# Fitting a nanobody to a Streptomyces DsbA oxidoreductase

This site on the Streptomyces DsbA oxidoreductase poses a problem of mixed chemistry. Aromatic and aliphatic side chains lie among polar loops, and a binder must cover the greasy patches while supplying partners for the polar groups it buries.

Target sequence: MGRADAPVVMIEYADFQCGYCGKFARDTEPELIKKYVEDGTLRIEWRNFPIFGEESEAAARAAWAAGRQGRFWEFHAAAYAQGAKEKGFGEDRLQALAREAGVADPGRFAEDLDSDAARQAVRKDQEEAYGLGATSTPSFLINGRPVAGAQPMETFTEAIEAAKQAAEGNGR

Starting nanobody sequence: QVQLVESGGGLVQPRGSLRLSCAASGFTSYVGATSWYRQAPGKEREMVSTIRSVGGYTNYSDSVKGRFTISRDNAKNTVYLHMNSLKPEDTAVYYCNAMTKDESPWGQGTQVTVSS

In silico complex, binder last:
């Protein structure tokens, strides 16, 4: 989400069943989008980091499958909506979330969700998180600087502003 | 609600060994990861080691890598920290922490003292 050439990149490692991740997605992330993504400063990248078992892994594959049809961020918003995770991420729920996200081809979504390609994509993200030593969700990198947990808005604004300033200084 | 109880701390000589236990009870949701942290007097709490339930993946801080081993016994809902080659710098209160979907509870801590 955001411009490909944004000077600041935030990578988010998260699990769809994580309550802290859901709170971040509902409370803090929209404010960061409004303040920094919309003016071209920030690009947000997602990495699946399922740590709460099979339903977390299935939700991660479903998000990837929705992304195959251009609906990743809409799926992300539906999955983190207040009360959504309490309904679980069984197969019927994932189809309902994909429909809510506006996924056009539910048959293709179901195939992609259960594919080896989806499993490999999620495993690659998990291995990236493991390589960084992430211990919990959510975890973030802001231009390579780690931020652990769903910190207050000020922590993110300070990190983004510092990264923006450093990127402007290094533009030579 | 998950409750965590650490045990196995004590006084040990340098180069000695200890095994800490973190026993979980009151399980109502999946524990995604269990971590050991430590806090020496006047210092901030620092990560020591983590074990994840998915794949059993482990991680260690540089200060303990090669000396400490984390493991899990799923039948007992217990995570262990095997501490070998102990140094005076390892003296601290050791805490376990569990990451669940909605909370991240801590144990009460267990004291490890390595004589200088």
């Amino acid at each position: 989400m955001g411009r490909a050439d944004a000077p600041v990149v935030m990578i988010e490692y998260a699990d769809f069943q994580c309550g802290y991740c859901g709170k971040f997605a509902r409370d803090t992330e929209p404010e960061l989008i409004k303040k920094y993504v919309e003016d071209g400063t920030l690009r947000i990248e997602w990495r699946n980091f399922p740590i709460f078992g099979e339903e977390s892994e299935a939700a991660a594959r479903a998000a990837w499958a929705a992304g195959r049809q251009g609906r990743f961020w809409e799926f992300h918003a539906a999955a983190y909506a207040q009360g959504a995770k309490e309904k679980g991420f069984g197969e019927d729920r994932l189809q309902a979330l994909a429909r809510e996200a506006g996924v056009a081809d539910p048959g293709r979504f179901a195939e992609d969700l259960d594919s080896d390609a989806a499993r490999q994509a999620v495993r690659k993200d998990q291995e990236e998180a493991y390589g960084l030593g992430a211990t919990s969700t959510p975890s973030f990198l802001i231009n390579g600087r780690p931020v652990a947990g769903a910190q207050p808005m000020e922590t993110f604004t300070e990190a983004i502003e510092a990264a923006k300033q450093a990127a402007e200084g290094n533009g030579r | 609600q998950v409750q965590l109880v650490e045990s196995g701390g004590g006084l040990v000589q340098p180069r000695g060994s200890l095994r800490l236990s973190c026993a979980a009870s009151g399980f109502t949701s999946y524990v995604g990861a269990t971590s050991w942290y430590r806090q020496a007097p006047g210092k901030e709490r620092e990560m020591v080691s983590t074990i994840r339930s998915v794949g059993g993946y482990t991680n260690y801080s540089d200060s303990v890598k090669g000396r400490f081993t984390i493991s899990r016994d799923n039948a007992k809902n217990t995570v262990y920290l095997h501490m070998n080659s102990l140094k005076p710098e390892d003296t601290a209160v050791y805490y376990c922490n569990a990451m669940t979907k909605d909370e991240s509870p801590w144990g009460q801590g267990t004291q490890v003292t390595v004589s200088s």

All structures and outcomes here were predicted by computation, and none was measured. Numbering is sequential along each chain, and residues belong to the nanobody unless marked as the target's. Each round was compared with the parent sequence, the best design up to that point.

## Round 1: Y30V, R52N, K101T and E103V

Y30 in CDR1 lay against target F52, and R52 in CDR2 met target Y130 and A134. In CDR3, K101 engaged target Q17, G19 and F52, while E103 grazed target Y20. Together the mutations were computed to be strongly unfavorable. No reliable complex emerged, and no single change could be blamed.

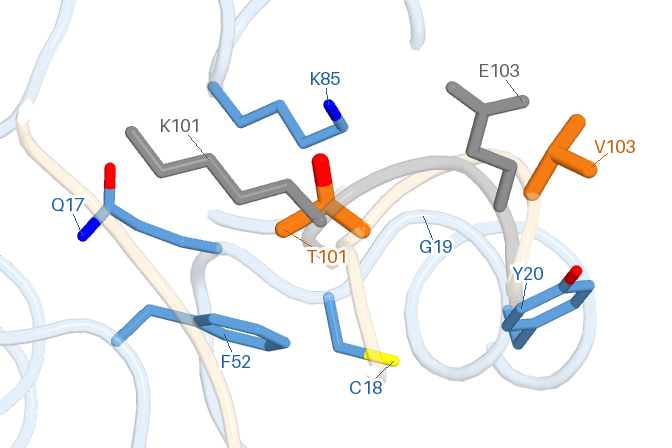
K101T and E103V overlaid on the parent pose near target Q17, Y20 and F52, with old side chains gray, new ones orange and target residues blue. Throughout, dashed lines are the polar contacts of just the one model drawn; some don't hold up in repeat predictions, and the text doesn't count them.

## Round 2: K101Y

K101 hydrogen-bonded to target Q17, packed against target Q17 and F52, and made a backbone-to-backbone bond with target G19. Tyrosine was expected to reduce affinity sharply. The binding mode became uncertain, perhaps because a rigid ring could not follow lysine's path.

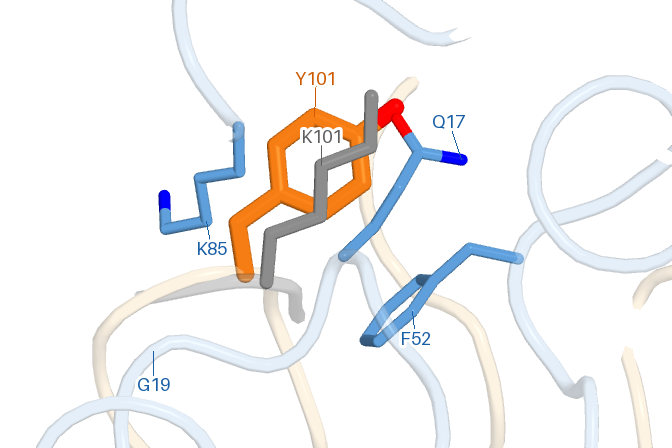
K101Y near target Q17, G19 and F52.

## Round 3: D102Y

D102 in CDR3 formed a salt bridge with target K85, close to the like-charged target E86. The mutation was computed to be highly unfavorable and left no dependable pose. The ion pair probably mattered more than the nearby repulsion.

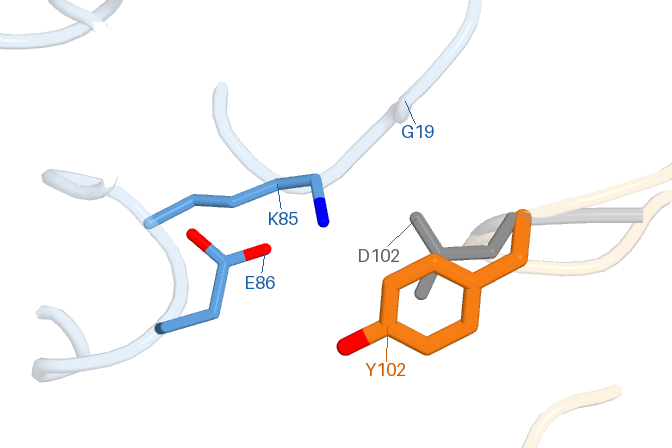
D102Y near target K85 and E86.

## Round 4: S35P, T50I, K101R and S104D

S35 skimmed target T135 and T50 rested on it. K101 held target Q17, and S104 packed against target Y20 and bonded to it through the backbone. A large loss of affinity was predicted. With no credible pose and four changes, arginine could not be judged separately.

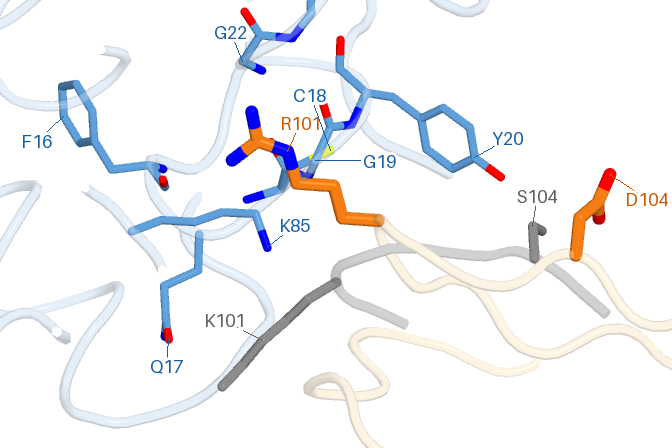
K101R and S104D overlaid on the parent pose near target Q17, Y20 and K85.

## Round 5: R52Y

R52 packed against target Y130 and hydrogen-bonded to the backbone of target A134. Tyrosine was expected to enhance affinity greatly, and this variant became the parent sequence.

Y52 kept both interactions and reached target F49. N59 gained a bond to the backbone of target Y130, while M47 left target T135. A neutral ring probably suited these aromatic neighbors better than a charged chain did.

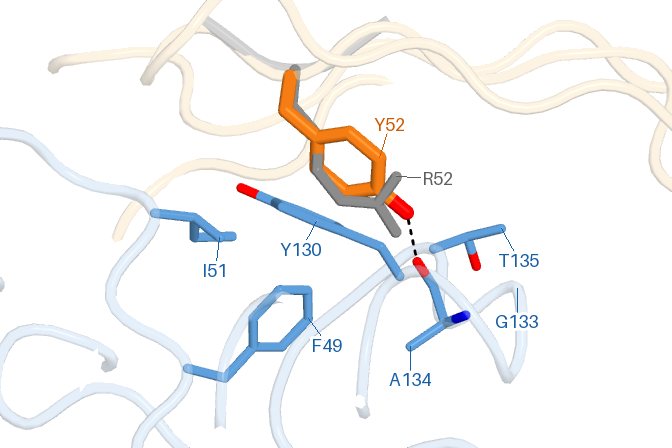
R52Y near target F49, Y130 and A134.

## Round 6: K101Q

In the new parent, K101 still met target Q17, G19 and F52. Glutamine was computed to be unfavorable. It kept the latter two contacts but lost target Q17, and both M99 and S104 stopped packing against target Y20. The shorter, neutral side chain may have seated CDR3 less well.

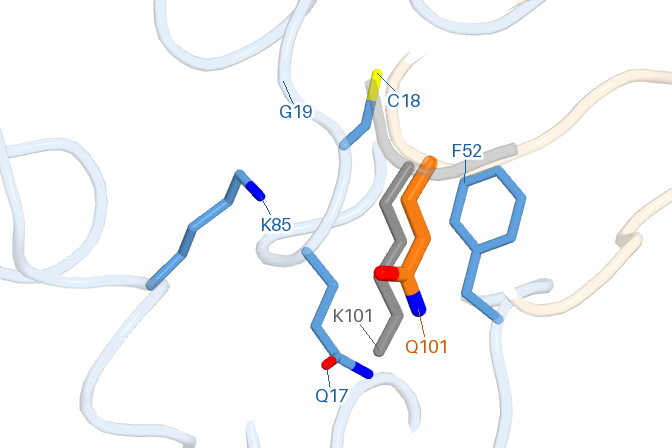
K101Q near target Q17, G19 and F52.

## Round 7: K101Y

Tyrosine again replaced the lysine bonded to target Q17, now alongside Y52. It was expected to reduce affinity substantially. The ring preserved the packing and backbone bond but lost the hydrogen bond to target Q17. Y30 also left target G53 and M99 left target T137, suggesting that the bulk disturbed neighboring contacts.

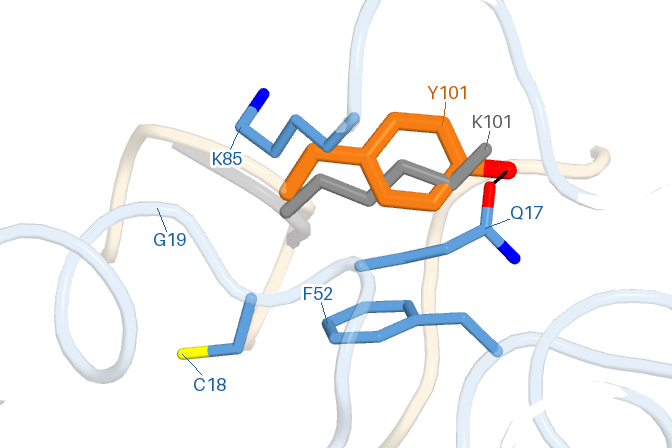
K101Y near target Q17, G19 and F52.

## Round 8: Y30W, G32E, V54A and Y57S

Y30 contacted target F52 and G53, and G32 brushed target I51 and F52. In CDR2, V54 lay on target I51 and Y57 on target Y130. The set was computed to be very unfavorable, with no trustworthy pose. Lost CDR2 packing and a charge beside hydrophobic residues were both possible causes.

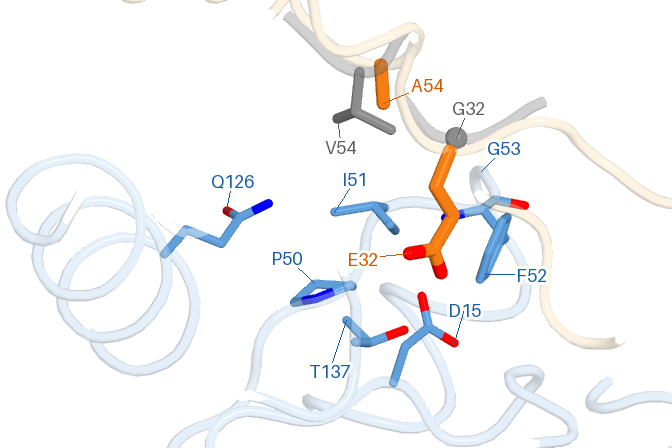
V54A and G32E overlaid on the parent pose near target I51, F52 and G53.

## Round 9: K101I

Isoleucine took the place of the lysine lying against target Q17 and F52. Affinity was expected to fall. I101 retained that packing and the backbone bond, and also touched target K85. Its side chain could not hydrogen-bond to target Q17, however, and extra packing apparently did not compensate.

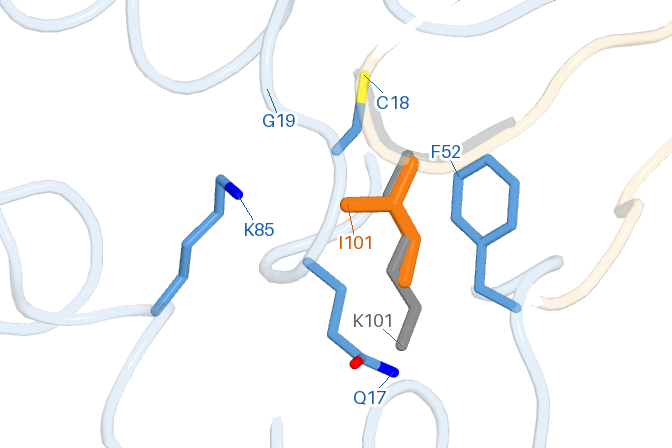
K101I near target Q17, F52 and K85.

## Round 10: G32K, Y52K, Y57E and N59K

G32 sat just off target I51 and F52, while Y52, Y57 and N59 all engaged target Y130. The combination was computed to be strongly unfavorable. No convincing complex formed, plausibly because several charges had been placed against a largely nonpolar surface.

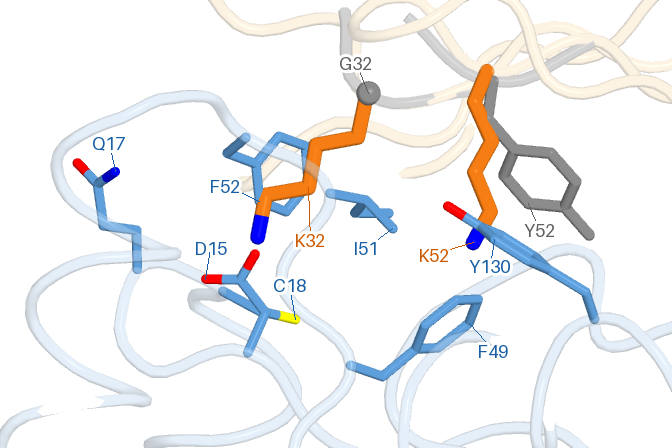
Y52K and G32K overlaid on the parent pose near target F49, I51, F52 and Y130.

## Round 11: G32N

G32 made only glancing contact with target I51 and F52. Asparagine was expected to reduce affinity severely, and the pose became unreliable. Such light contacts did not explain the loss, although CDR1 may have needed glycine's small size or backbone freedom.

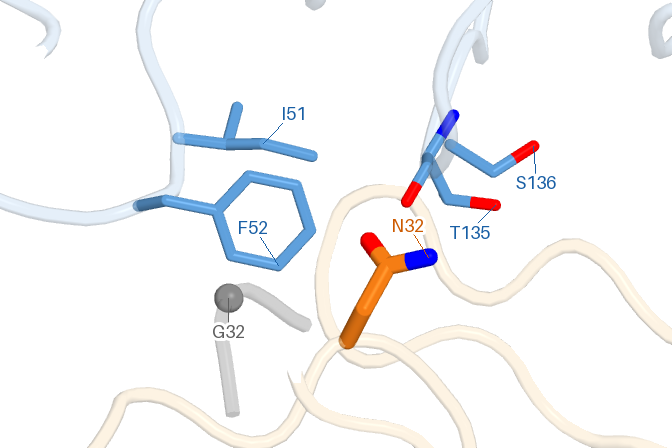
G32N near target I51 and F52.

## Round 12: S104L

S104 in CDR3 packed against target Y20 and bonded to it through the backbone. Leucine was computed to be favorable and entered the parent sequence. The backbone bond remained but the packing disappeared, so the contacts offered no explanation for the gain.

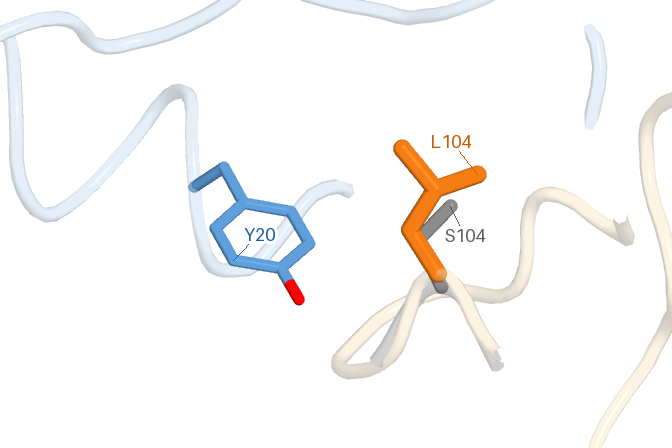
S104L beside target Y20.

## Round 13: K101Q

With L104 present, glutamine again replaced the lysine at target Q17, G19 and F52. It was expected to reduce affinity. This time all of lysine's contacts survived and others appeared, including a bond from S53 to the backbone of target I51. Contacts alone did not account for the result, so lysine's charge or length may have mattered.

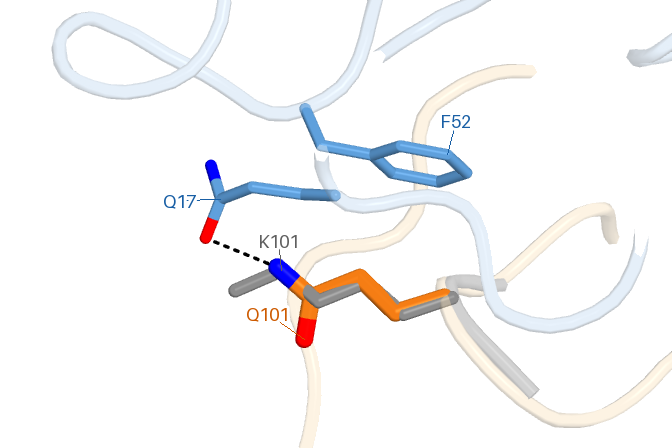
K101Q near target Q17 and F52.

## Round 14: M99F

M99 in CDR3 nestled against target Y20, F52 and S136. Phenylalanine was computed to be unfavorable. It kept those neighbors and added target C18, I51 and T137, so broader contact did not by itself mean a better fit.

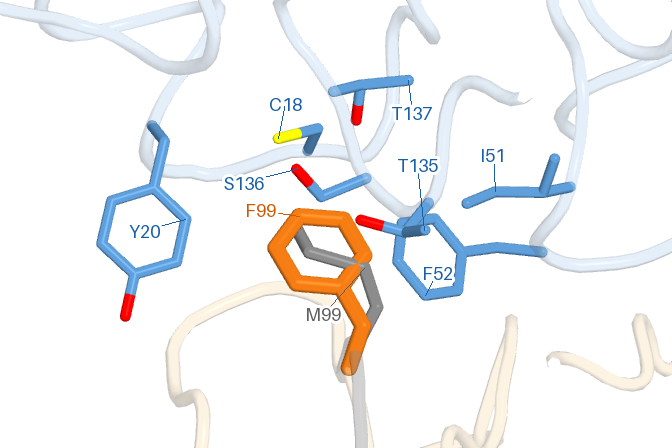
M99F near target C18, Y20, I51 and F52.

## Round 15: S35Y, M99L, T100W and E103W

M99 packed against target Y20, F52 and S136, whereas S35, T100 and E103 only skirted target T135, F52 and Y20, respectively. The mutations were expected to reduce affinity greatly. No pose could be assigned with confidence, possibly because three large aromatic side chains crowded the interface.

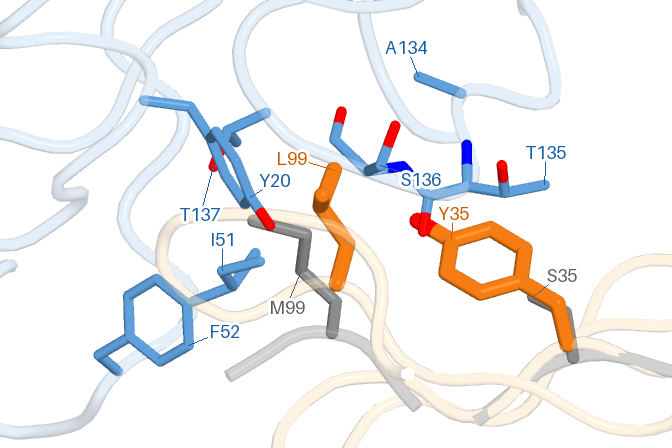
M99L and S35Y overlaid on the parent pose near target Y20, F52 and T135.

## Round 16: Y52F, G55S, M99F and L104E

Y52 met target F49, Y130 and A134, while G55 in CDR2 had no lasting contact. M99 lay against target Y20, F52 and S136, and L104 bonded to target Y20 through the backbone. The set was computed to be favorable, and all four mutations were carried forward.

The nanobody's F52 gave up the bond to target A134 but added packing on target I51 and T135. S55 hydrogen-bonded to target Y130, F99 spread as in round 14, and E104 kept the backbone bond. Elsewhere, M47 and V54 gained contacts while Y30 and Y37 lost theirs. No mutation could be credited individually, least of all M99F, which had been unfavorable alone.

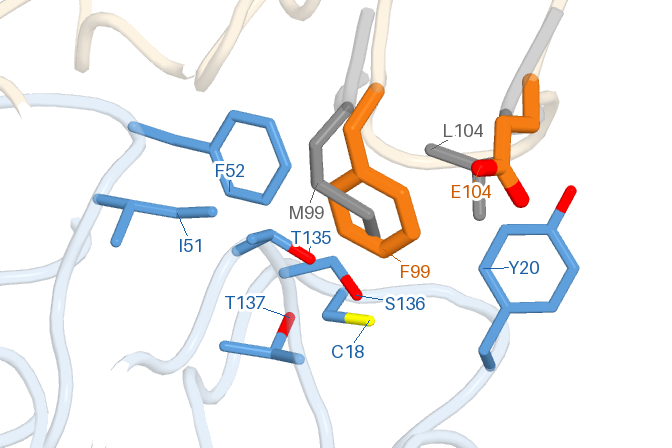
M99F and L104E near target C18, Y20, I51 and F52.

## Round 17: F52T

The nanobody's F52 packed against target F49, I51, Y130 and T135. Threonine was expected to reduce affinity. It reached only target Y130 and T135, and new contacts from S55 and Y57 apparently could not replace the ring.

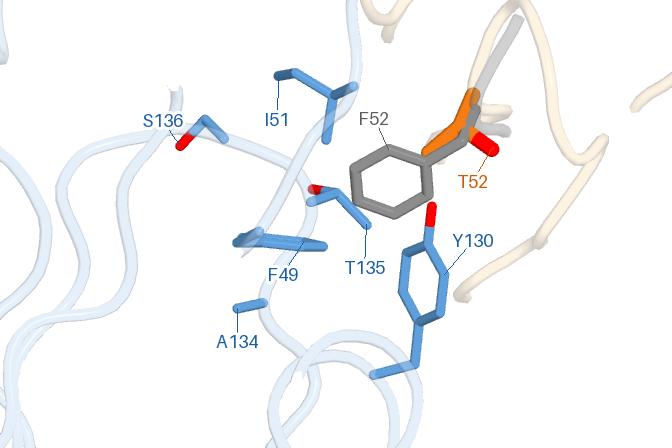
Nanobody F52T near target F49, I51, Y130 and T135.

## Round 18: F52S

Serine replaced the same ring between target F49, I51, Y130 and T135. This was computed to be strongly unfavorable. Only target Y130 remained in contact with it. The decline from phenylalanine through threonine to serine suggested that this hydrophobic patch needed covering.

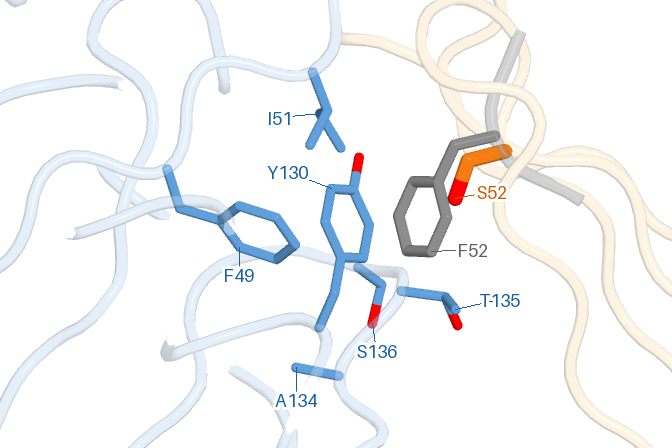
Nanobody F52S near target F49, I51, Y130 and T135.

## The final design

The best design came from round 16 and differed from the start by R52F, G55S, M99F and S104E. Its interface was modelled with confidence, and it was expected to bind far more tightly than the starting nanobody.

Final sequence: QVQLVESGGGLVQPRGSLRLSCAASGFTSYVGATSWYRQAPGKEREMVSTIFSVSGYTNYSDSVKGRFTISRDNAKNTVYLHMNSLKPEDTAVYYCNAFTKDEEPWGQGTQVTVSS

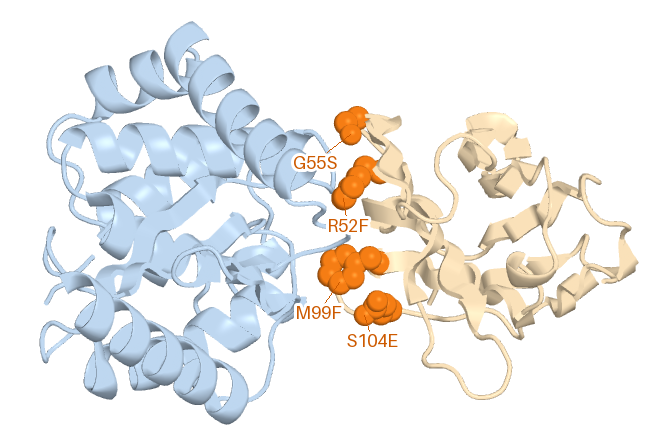
The final complex, with the target pale blue, the nanobody pale orange and the changed side chains as orange spheres.

## What this target wants

The predictions favor an aromatic ring at nanobody position 52, against target F49 and Y130, with Y57 and S55 also engaging target Y130. In CDR3, they favor lysine at 101 beside target Q17 and aspartate at 102 opposite target K85. Position 99 held a hydrophobic side chain between target Y20 and F52, although phenylalanine was favored only alongside other mutations. Position 104 accepted varied side chains while keeping its backbone bond to target Y20.

The predictions argue against small polar residues at 52, replacing K101 or D102, and enlarging G32. Sets of mutations that added several charges or bulky rings also fared poorly.